# Reading an antibody interface with a glyoxalase-family protein

The target is a glyoxalase/bleomycin resistance protein/dioxygenase superfamily protein from Alphaproteobacteria, or possibly one domain of it.

Target sequence: MAPAAGYPTLRVARPANDLAALHRFYCDGAGFSELTSFDHNGYQGLILGIPEAKWHLELLREEGVRAPRCNSDEHLLVLYMPEDQLWQTAIDRMQHHGYKPVRSHNPYWDDVGMTFEDPEGYRIVFQRRAWTL

Starting antibody Fv: VH: QVQLVESGGGVVQPGRSLRLSCAASGFTFSSYDMHWVRQAPGKGLEWVALITPGGVVKYYSDSVKGRFTISRDNSKNTLYLQLKSLRPDDTAVYYCVGGGRRHTNELFEHWGQGTLVTVSS VL: DIQMTQSPSSLSASIGDRVTITCRASRHISNYLNWYQHKPGRAPKLLIYEASSLQAGVPSRFSGSGSGTDFTFTISSLQPEDFATYYCQQGSSTPYAFGGGTKVDIK

The site spans helices and strands. Heavy-chain CDR-H2 lies across target Leu19, Ala20, His23 and Arg24 on a helix, and reaches target Glu34, Ser37 and Leu46 on the strands. CDR-H3 meets target Asp28, Gly31 and Arg93, while the light chain meets target Arg24, His96 and His97. Numbering is sequential along each chain and follows no antibody scheme.

All structures and binding outcomes here are computed predictions, and none is measured in an experiment. Each mutant is made from the best design so far, called the baseline, and compared with it.

## The CDR3 loops and the target's helices

The first mutant combines heavy-chain Thr104Gln with light-chain His28Gln and Thr94Tyr. In the baseline, heavy-chain Thr104 rests against target Gly31 and Arg93, light-chain His28 packs and hydrogen-bonds with target His96, and light-chain Thr94 hydrogen-bonds to target Arg24. The combination is predicted to weaken binding greatly. No reliable pose emerges, so the cause is uncertain, though a tyrosine ring may be too bulky for the space beside target Arg24.

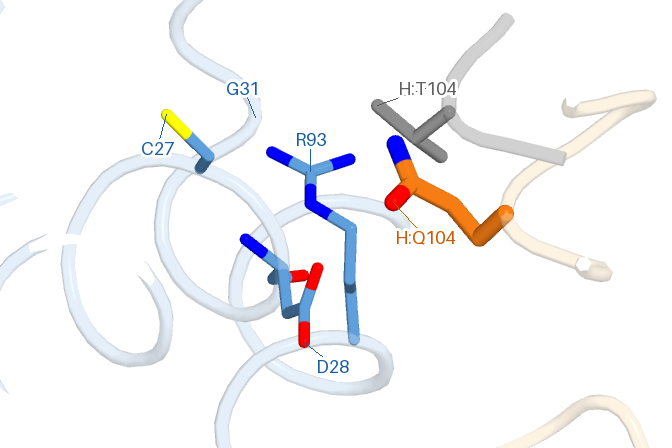
Heavy-chain Thr104Gln, with the old side chain in gray, the new one in orange, and target Cys27, Asp28, Gly31 and Arg93 in blue. Dashes in these pictures mark polar contacts in a single prediction; the description keeps to bonds found in a majority of the models.

Next, heavy-chain Thr104Val comes with light-chain Ser93Gly and Tyr96Phe. The threonine meets target Gly31 and Arg93, the serine only grazes target Asp28 and His97, and the tyrosine has no persistent contact. This mutant is predicted to impair binding, and its placement is unclear. Each mutation removes a hydroxyl, and glycine may also loosen CDR-L3, but these effects cannot be separated.

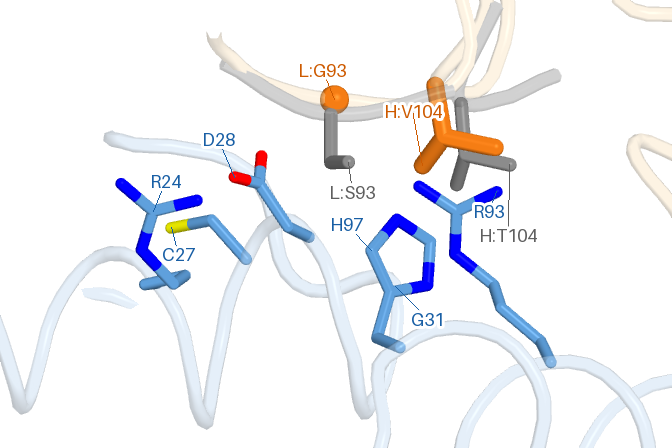
Heavy-chain Thr104Val and light-chain Ser93Gly, with target Asp28, Gly31, Arg93 and His97.

Heavy-chain Thr52Val and light-chain Ser92Arg replace a threonine lying against target His23 and a serine that hydrogen-bonds to target His97 through both backbone and side chain. Together they are predicted to weaken binding sharply. Without a dependable structure, one can only suspect that arginine is too long to keep the serine's close polar fit.

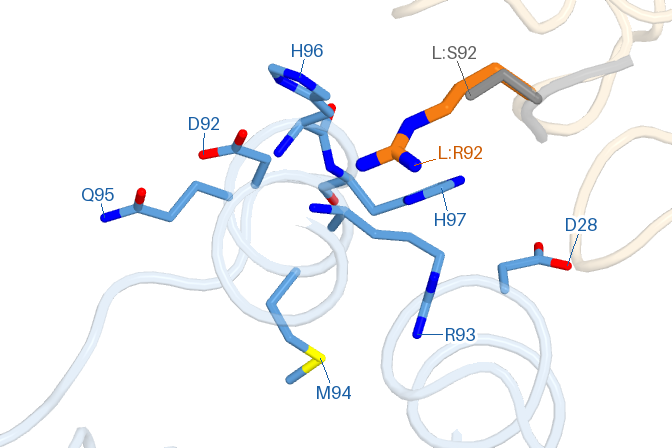
Light-chain Ser92Arg overlaid on the baseline pose, with target Asp28 and the stretch from Asp92 to His97.

Light-chain Ser92Arg is then paired with light-chain Tyr96Met, changing the partner of target His97 and a residue with no lasting contact. This pair is predicted to impair binding severely, and its contacts cannot be assigned. Arginine is the common suspect in these two mutants, although it is never tested alone. The starting design remains the baseline.

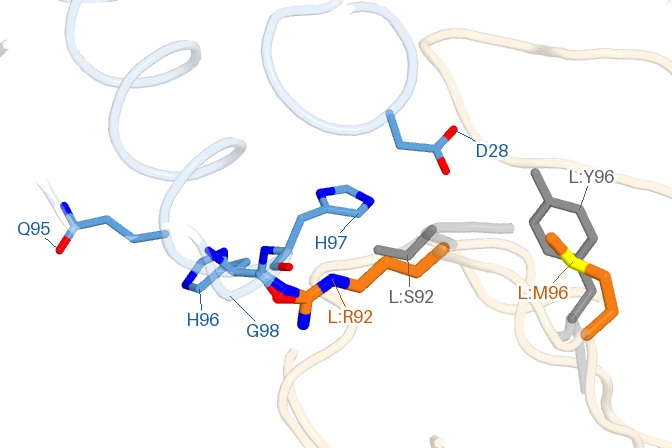
Light-chain Ser92Arg and Tyr96Met, with target Asp28, His96 and His97.

## The strand surface and the polar rim

Heavy-chain Val56Leu and light-chain Thr94Ser alter a valine sitting on target Ser37 and Leu46, and the threonine bonded to target Arg24. The pair is predicted to strengthen binding greatly, and both mutations enter the baseline.

The leucine keeps target Ser37 and reaches Leu19, Asp39, Gln44 and Gly45, while both it and heavy-chain Val57 now miss target Leu46. The serine retains the hydrogen bond to target Arg24 and adds one through the backbone. Leucine's extra length probably covers the strands better, and losing threonine's methyl may let CDR-L3 settle against the helix. Either or both could account for the gain.

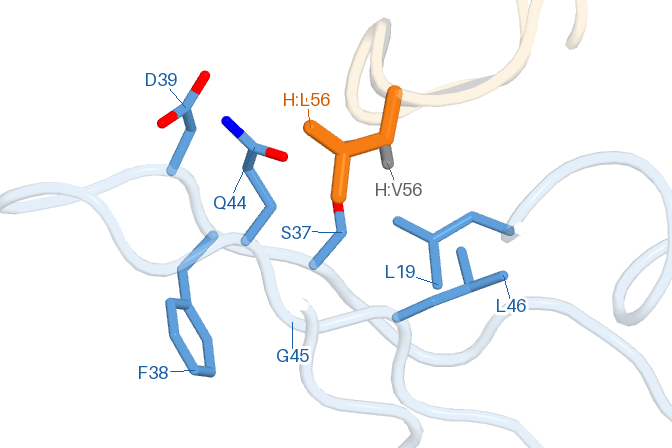
Heavy-chain Val56Leu, with target Leu19, Ser37, Asp39, Gln44, Gly45 and Leu46.

Heavy-chain Lys58Ile and light-chain Ser30Asp both change residues that make no consistent contact with the target. They are predicted to improve binding and are carried forward. The isoleucine stays out of contact, but the aspartate hydrogen-bonds to target His96, and light-chain Tyr32 now leans on target Arg93. A carboxylate plausibly suits this histidine and arginine patch, though an indirect contribution from the isoleucine remains possible.

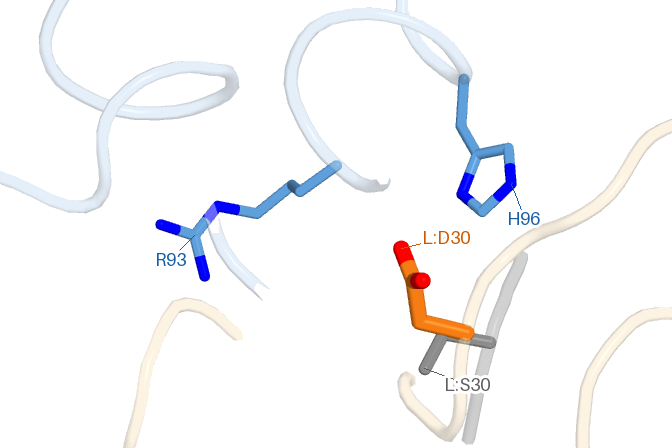
Light-chain Ser30Asp, with target Arg93 and His96.

Heavy-chain Leu56Val and Val57Ile shorten one side chain and lengthen its neighbor. In the baseline, the leucine covers target Leu19, Ser37, Asp39 and Gln44, and the valine touches target Leu19, Ala20 and His23. The exchange is predicted to weaken binding substantially.

The restored valine meets target Ser37, Phe38 and Leu46, and the isoleucine trades target Ala20 for Leu46. Heavy-chain Thr52 loses target His23, while heavy-chain Pro53 and Gly54 lose target Glu34. The loop appears to shift, which suggests that the placement of hydrophobic bulk matters even when its total is unchanged.

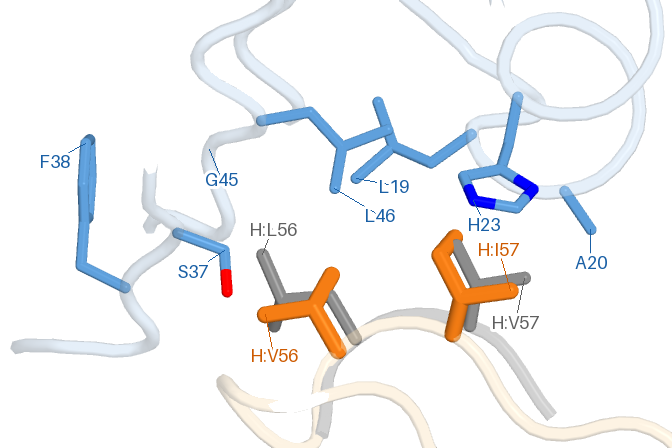
Heavy-chain Leu56Val and Val57Ile, with target Leu19, Ala20, His23, Ser37, Phe38 and Leu46.

## Around target Asp28, Arg93 and His96

Light-chain Tyr32Trp and Tyr96Arg replace one tyrosine resting on target Arg93 and another that just brushes target Asp28. These mutations are predicted to impair binding strongly. Tryptophan keeps the packing and arginine forms a salt bridge with target Asp28, but light-chain Ser94 loses a hydrogen bond to target Arg24 and heavy-chain Tyr59 stops packing against target Ala20. Since heavy-chain Arg101 already pairs with that aspartate, another cation may add little while disturbing its neighbors.

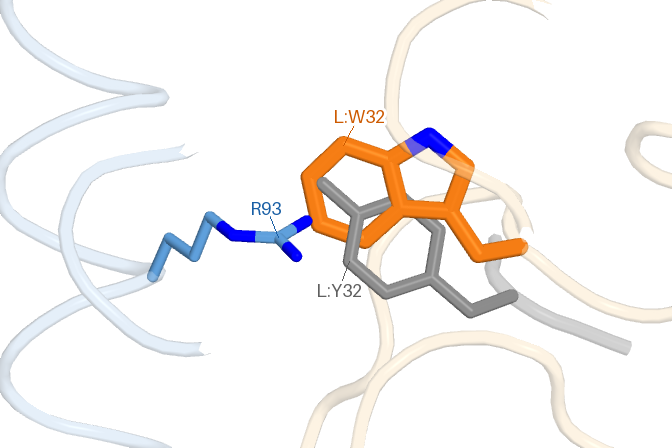
Light-chain Tyr32Trp, with target Arg93.

Light-chain Arg27Tyr, His28Gln and Asp30His all change partners of target His96. The arginine bonds to its backbone, the histidine packs and bonds with it, and the aspartate also hydrogen-bonds to it. The set is predicted to weaken binding greatly, leaving no trustworthy pose. Disruption of this polar cluster is a reasonable explanation, but no single mutation can be blamed.

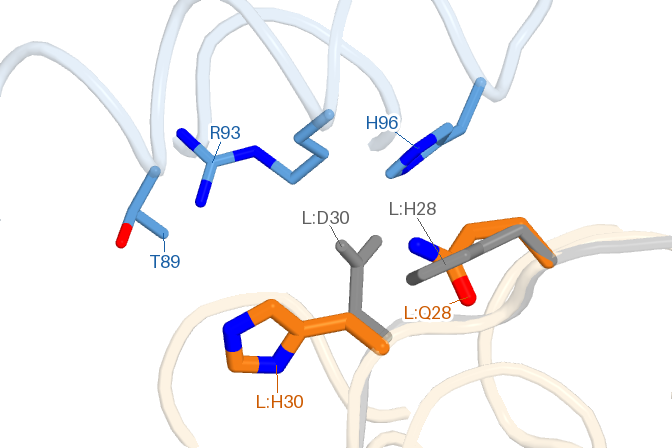
Light-chain Asp30His and His28Gln overlaid on the baseline pose, with target Thr89, Arg93 and His96.

Heavy-chain Arg101Ile joins light-chain Tyr32Met and Ser94Asn. The old residues supply, respectively, the salt bridge to target Asp28, packing against target Arg93 and hydrogen bonds to target Arg24. This mutant is predicted to impair binding severely. Isoleucine finds no stable partner, methionine still touches target Arg93, and asparagine bonds to target Arg24 without the backbone interaction. The missing salt bridge and backbone bond are both likely costs.

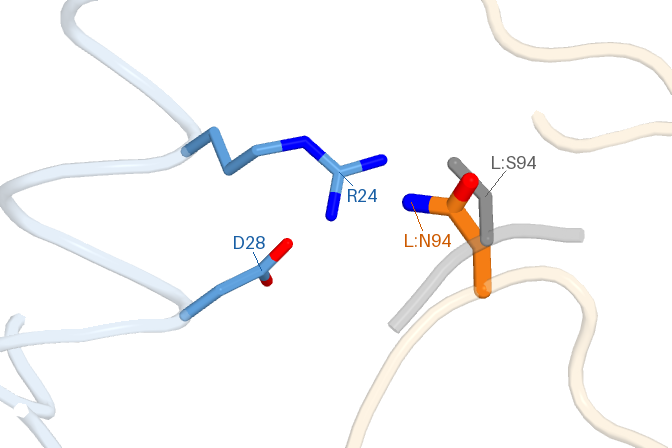
Light-chain Ser94Asn, with target Arg24 and Asp28.

## The helix face at target His23

Heavy-chain Tyr59Ala is combined with light-chain Arg27Lys. The tyrosine lies against target Ala20 and Arg24 and hydrogen-bonds to target His23 and the Ala20 backbone, while the arginine bonds to the backbone of target His96. Replacing them is predicted to weaken binding sharply. The complex cannot be placed with confidence, but alanine has neither ring nor hydroxyl and would probably leave a gap.

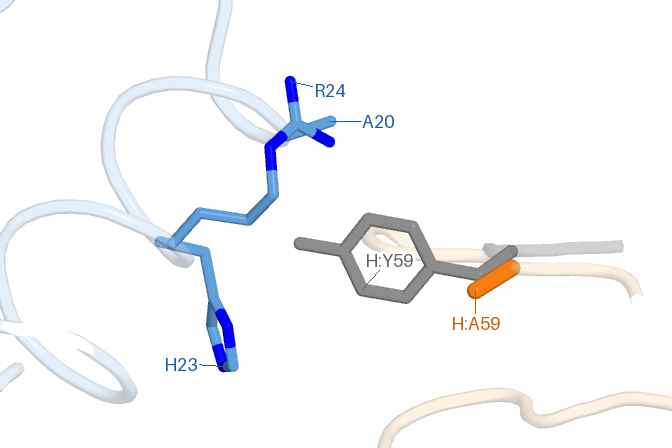
Heavy-chain Tyr59Ala, with target Ala20, His23 and Arg24.

Heavy-chain Val57Ile and Tyr59Phe change the valine against target Leu19, Ala20 and His23, along with that same tyrosine. The pair is predicted to impair binding greatly. Phenylalanine preserves the ring's packing but loses the hydrogen bonds, isoleucine adds target Leu46, and heavy-chain Pro53 parts from target Glu34. The hydroxyl looks important, although the isoleucine may share the cost.

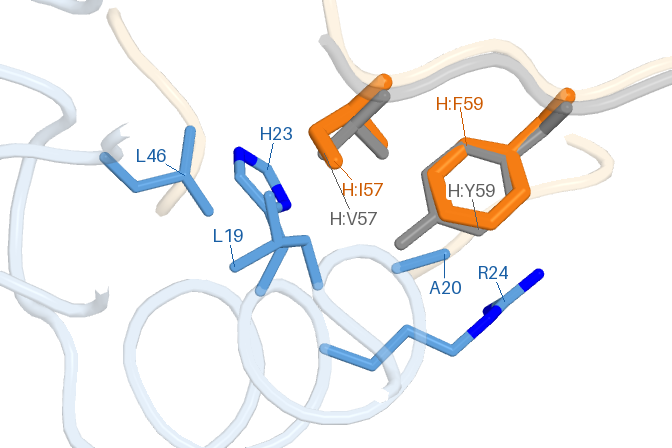
Heavy-chain Val57Ile and Tyr59Phe, with target Leu19, Ala20, His23, Arg24 and Leu46.

Heavy-chain Val57Ile next accompanies light-chain Asp30Glu, lengthening both the valine on the helix and the aspartate bonded to target His96. This is predicted to weaken binding. Glutamate keeps the bond and packs against target Arg93 and His96, light-chain Arg27 gains contacts with target His96 and His97, and isoleucine again reaches target Leu46. However, heavy-chain Thr52 and Pro53 lose target His23 and Glu34, respectively. Every mutant with this isoleucine loses the proline contact, suggesting that the added carbon displaces CDR-H2.

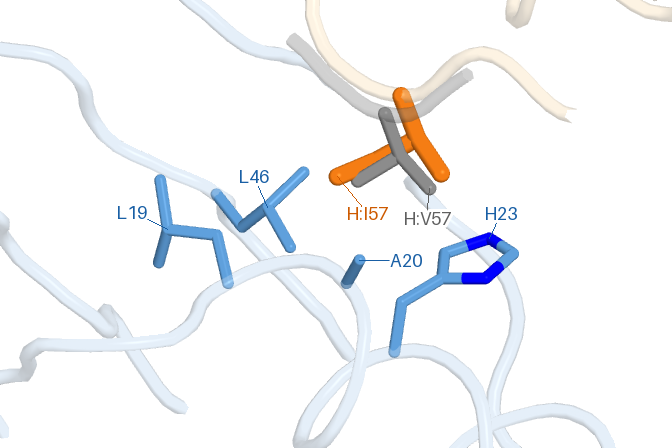
Heavy-chain Val57Ile, with target Leu19, Ala20, His23 and Leu46.

## Target Glu34 and the nearby helix

Heavy-chain Pro53Lys, Gly100Ile and His103Asn replace a proline touching target Glu34 and two CDR-H3 residues with no regular contact. The combination is predicted to improve binding and becomes the baseline.

Lysine packs along target Glu34 and hydrogen-bonds to its backbone, with no salt bridge modelled despite the opposite charges. The new CDR-H3 residues remain out of contact. Elsewhere, light-chain Arg27 gains packing against target His96 and His97, and heavy-chain Thr104 leaves target Arg93. The new hydrogen bond may explain the gain, but so might a reshaped CDR-H3.

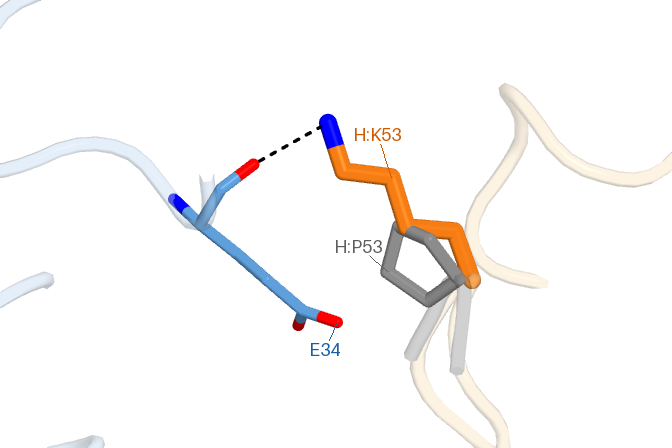
Heavy-chain Pro53Lys, with target Glu34.

Heavy-chain Lys53Tyr comes with light-chain Tyr32His and Ser94Lys. In the baseline, the lysine holds target Glu34, the tyrosine packs and hydrogen-bonds with target Arg93, and the serine bonds to target Arg24. Together the mutations are predicted to weaken binding greatly, so none is kept.

The new tyrosine preserves the target Glu34 contacts, and the new lysine engages target His23 and Arg24 and forms a salt bridge with target Asp28. Yet the histidine loses target Arg93, and heavy-chain Thr52, Gly54 and Val57 lose contacts with target His23, Glu34 and Leu19, respectively. The long lysine may gain its partners by unseating CDR-H2.

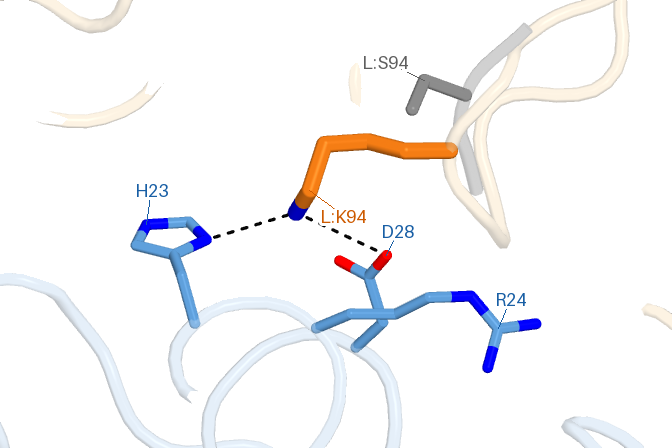
Light-chain Ser94Lys, with target His23, Arg24 and Asp28.

## The interface as a whole

The best design carries heavy-chain Pro53Lys, Val56Leu, Lys58Ile, Gly100Ile and His103Asn, plus light-chain Ser30Asp and Thr94Ser. Together these are predicted to strengthen binding greatly over the start, with a confidently modelled interface.

Final design: VH: QVQLVESGGGVVQPGRSLRLSCAASGFTFSSYDMHWVRQAPGKGLEWVALITKGGLVIYYSDSVKGRFTISRDNSKNTLYLQLKSLRPDDTAVYYCVGGIRRNTNELFEHWGQGTLVTVSS VL: DIQMTQSPSSLSASIGDRVTITCRASRHIDNYLNWYQHKPGRAPKLLIYEASSLQAGVPSRFSGSGSGTDFTFTISSLQPEDFATYYCQQGSSSPYAFGGGTKVDIK

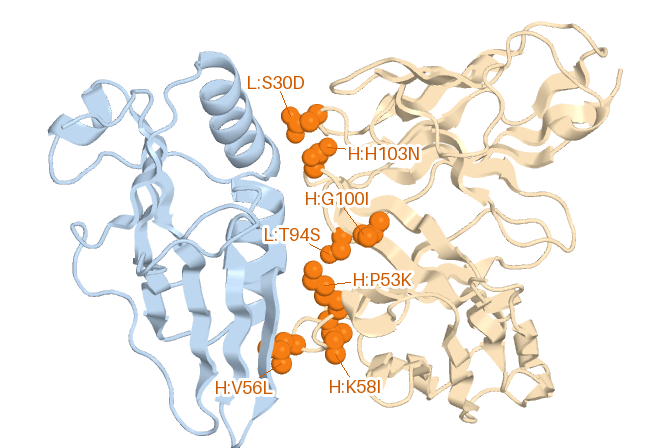
The final complex, with the target in pale blue, the binder in pale orange and side chains that differ from the start as orange spheres.

Because mutations always come in groups, the preferences at single positions are inferences. On the heavy chain, the predictions favor a closely fitted CDR-H2: Leu56 across the strands, compact Val57 on the helix, Tyr59 with both ring and hydroxyl, Thr52 beside target His23, and Lys53 and Gly54 at target Glu34. They also favor a positive charge at heavy-chain Arg101 opposite target Asp28.

On the light chain, they favor polar Arg27, His28 and Asp30 around target His96, Tyr32 against target Arg93, and small hydrogen-bonding serines at positions 92 and 94 facing target His97 and Arg24. They argue against enlarging those serines, placing isoleucine at heavy-chain position 57, stripping away hydrogen-bonding groups, or adding a salt bridge at the expense of existing contacts.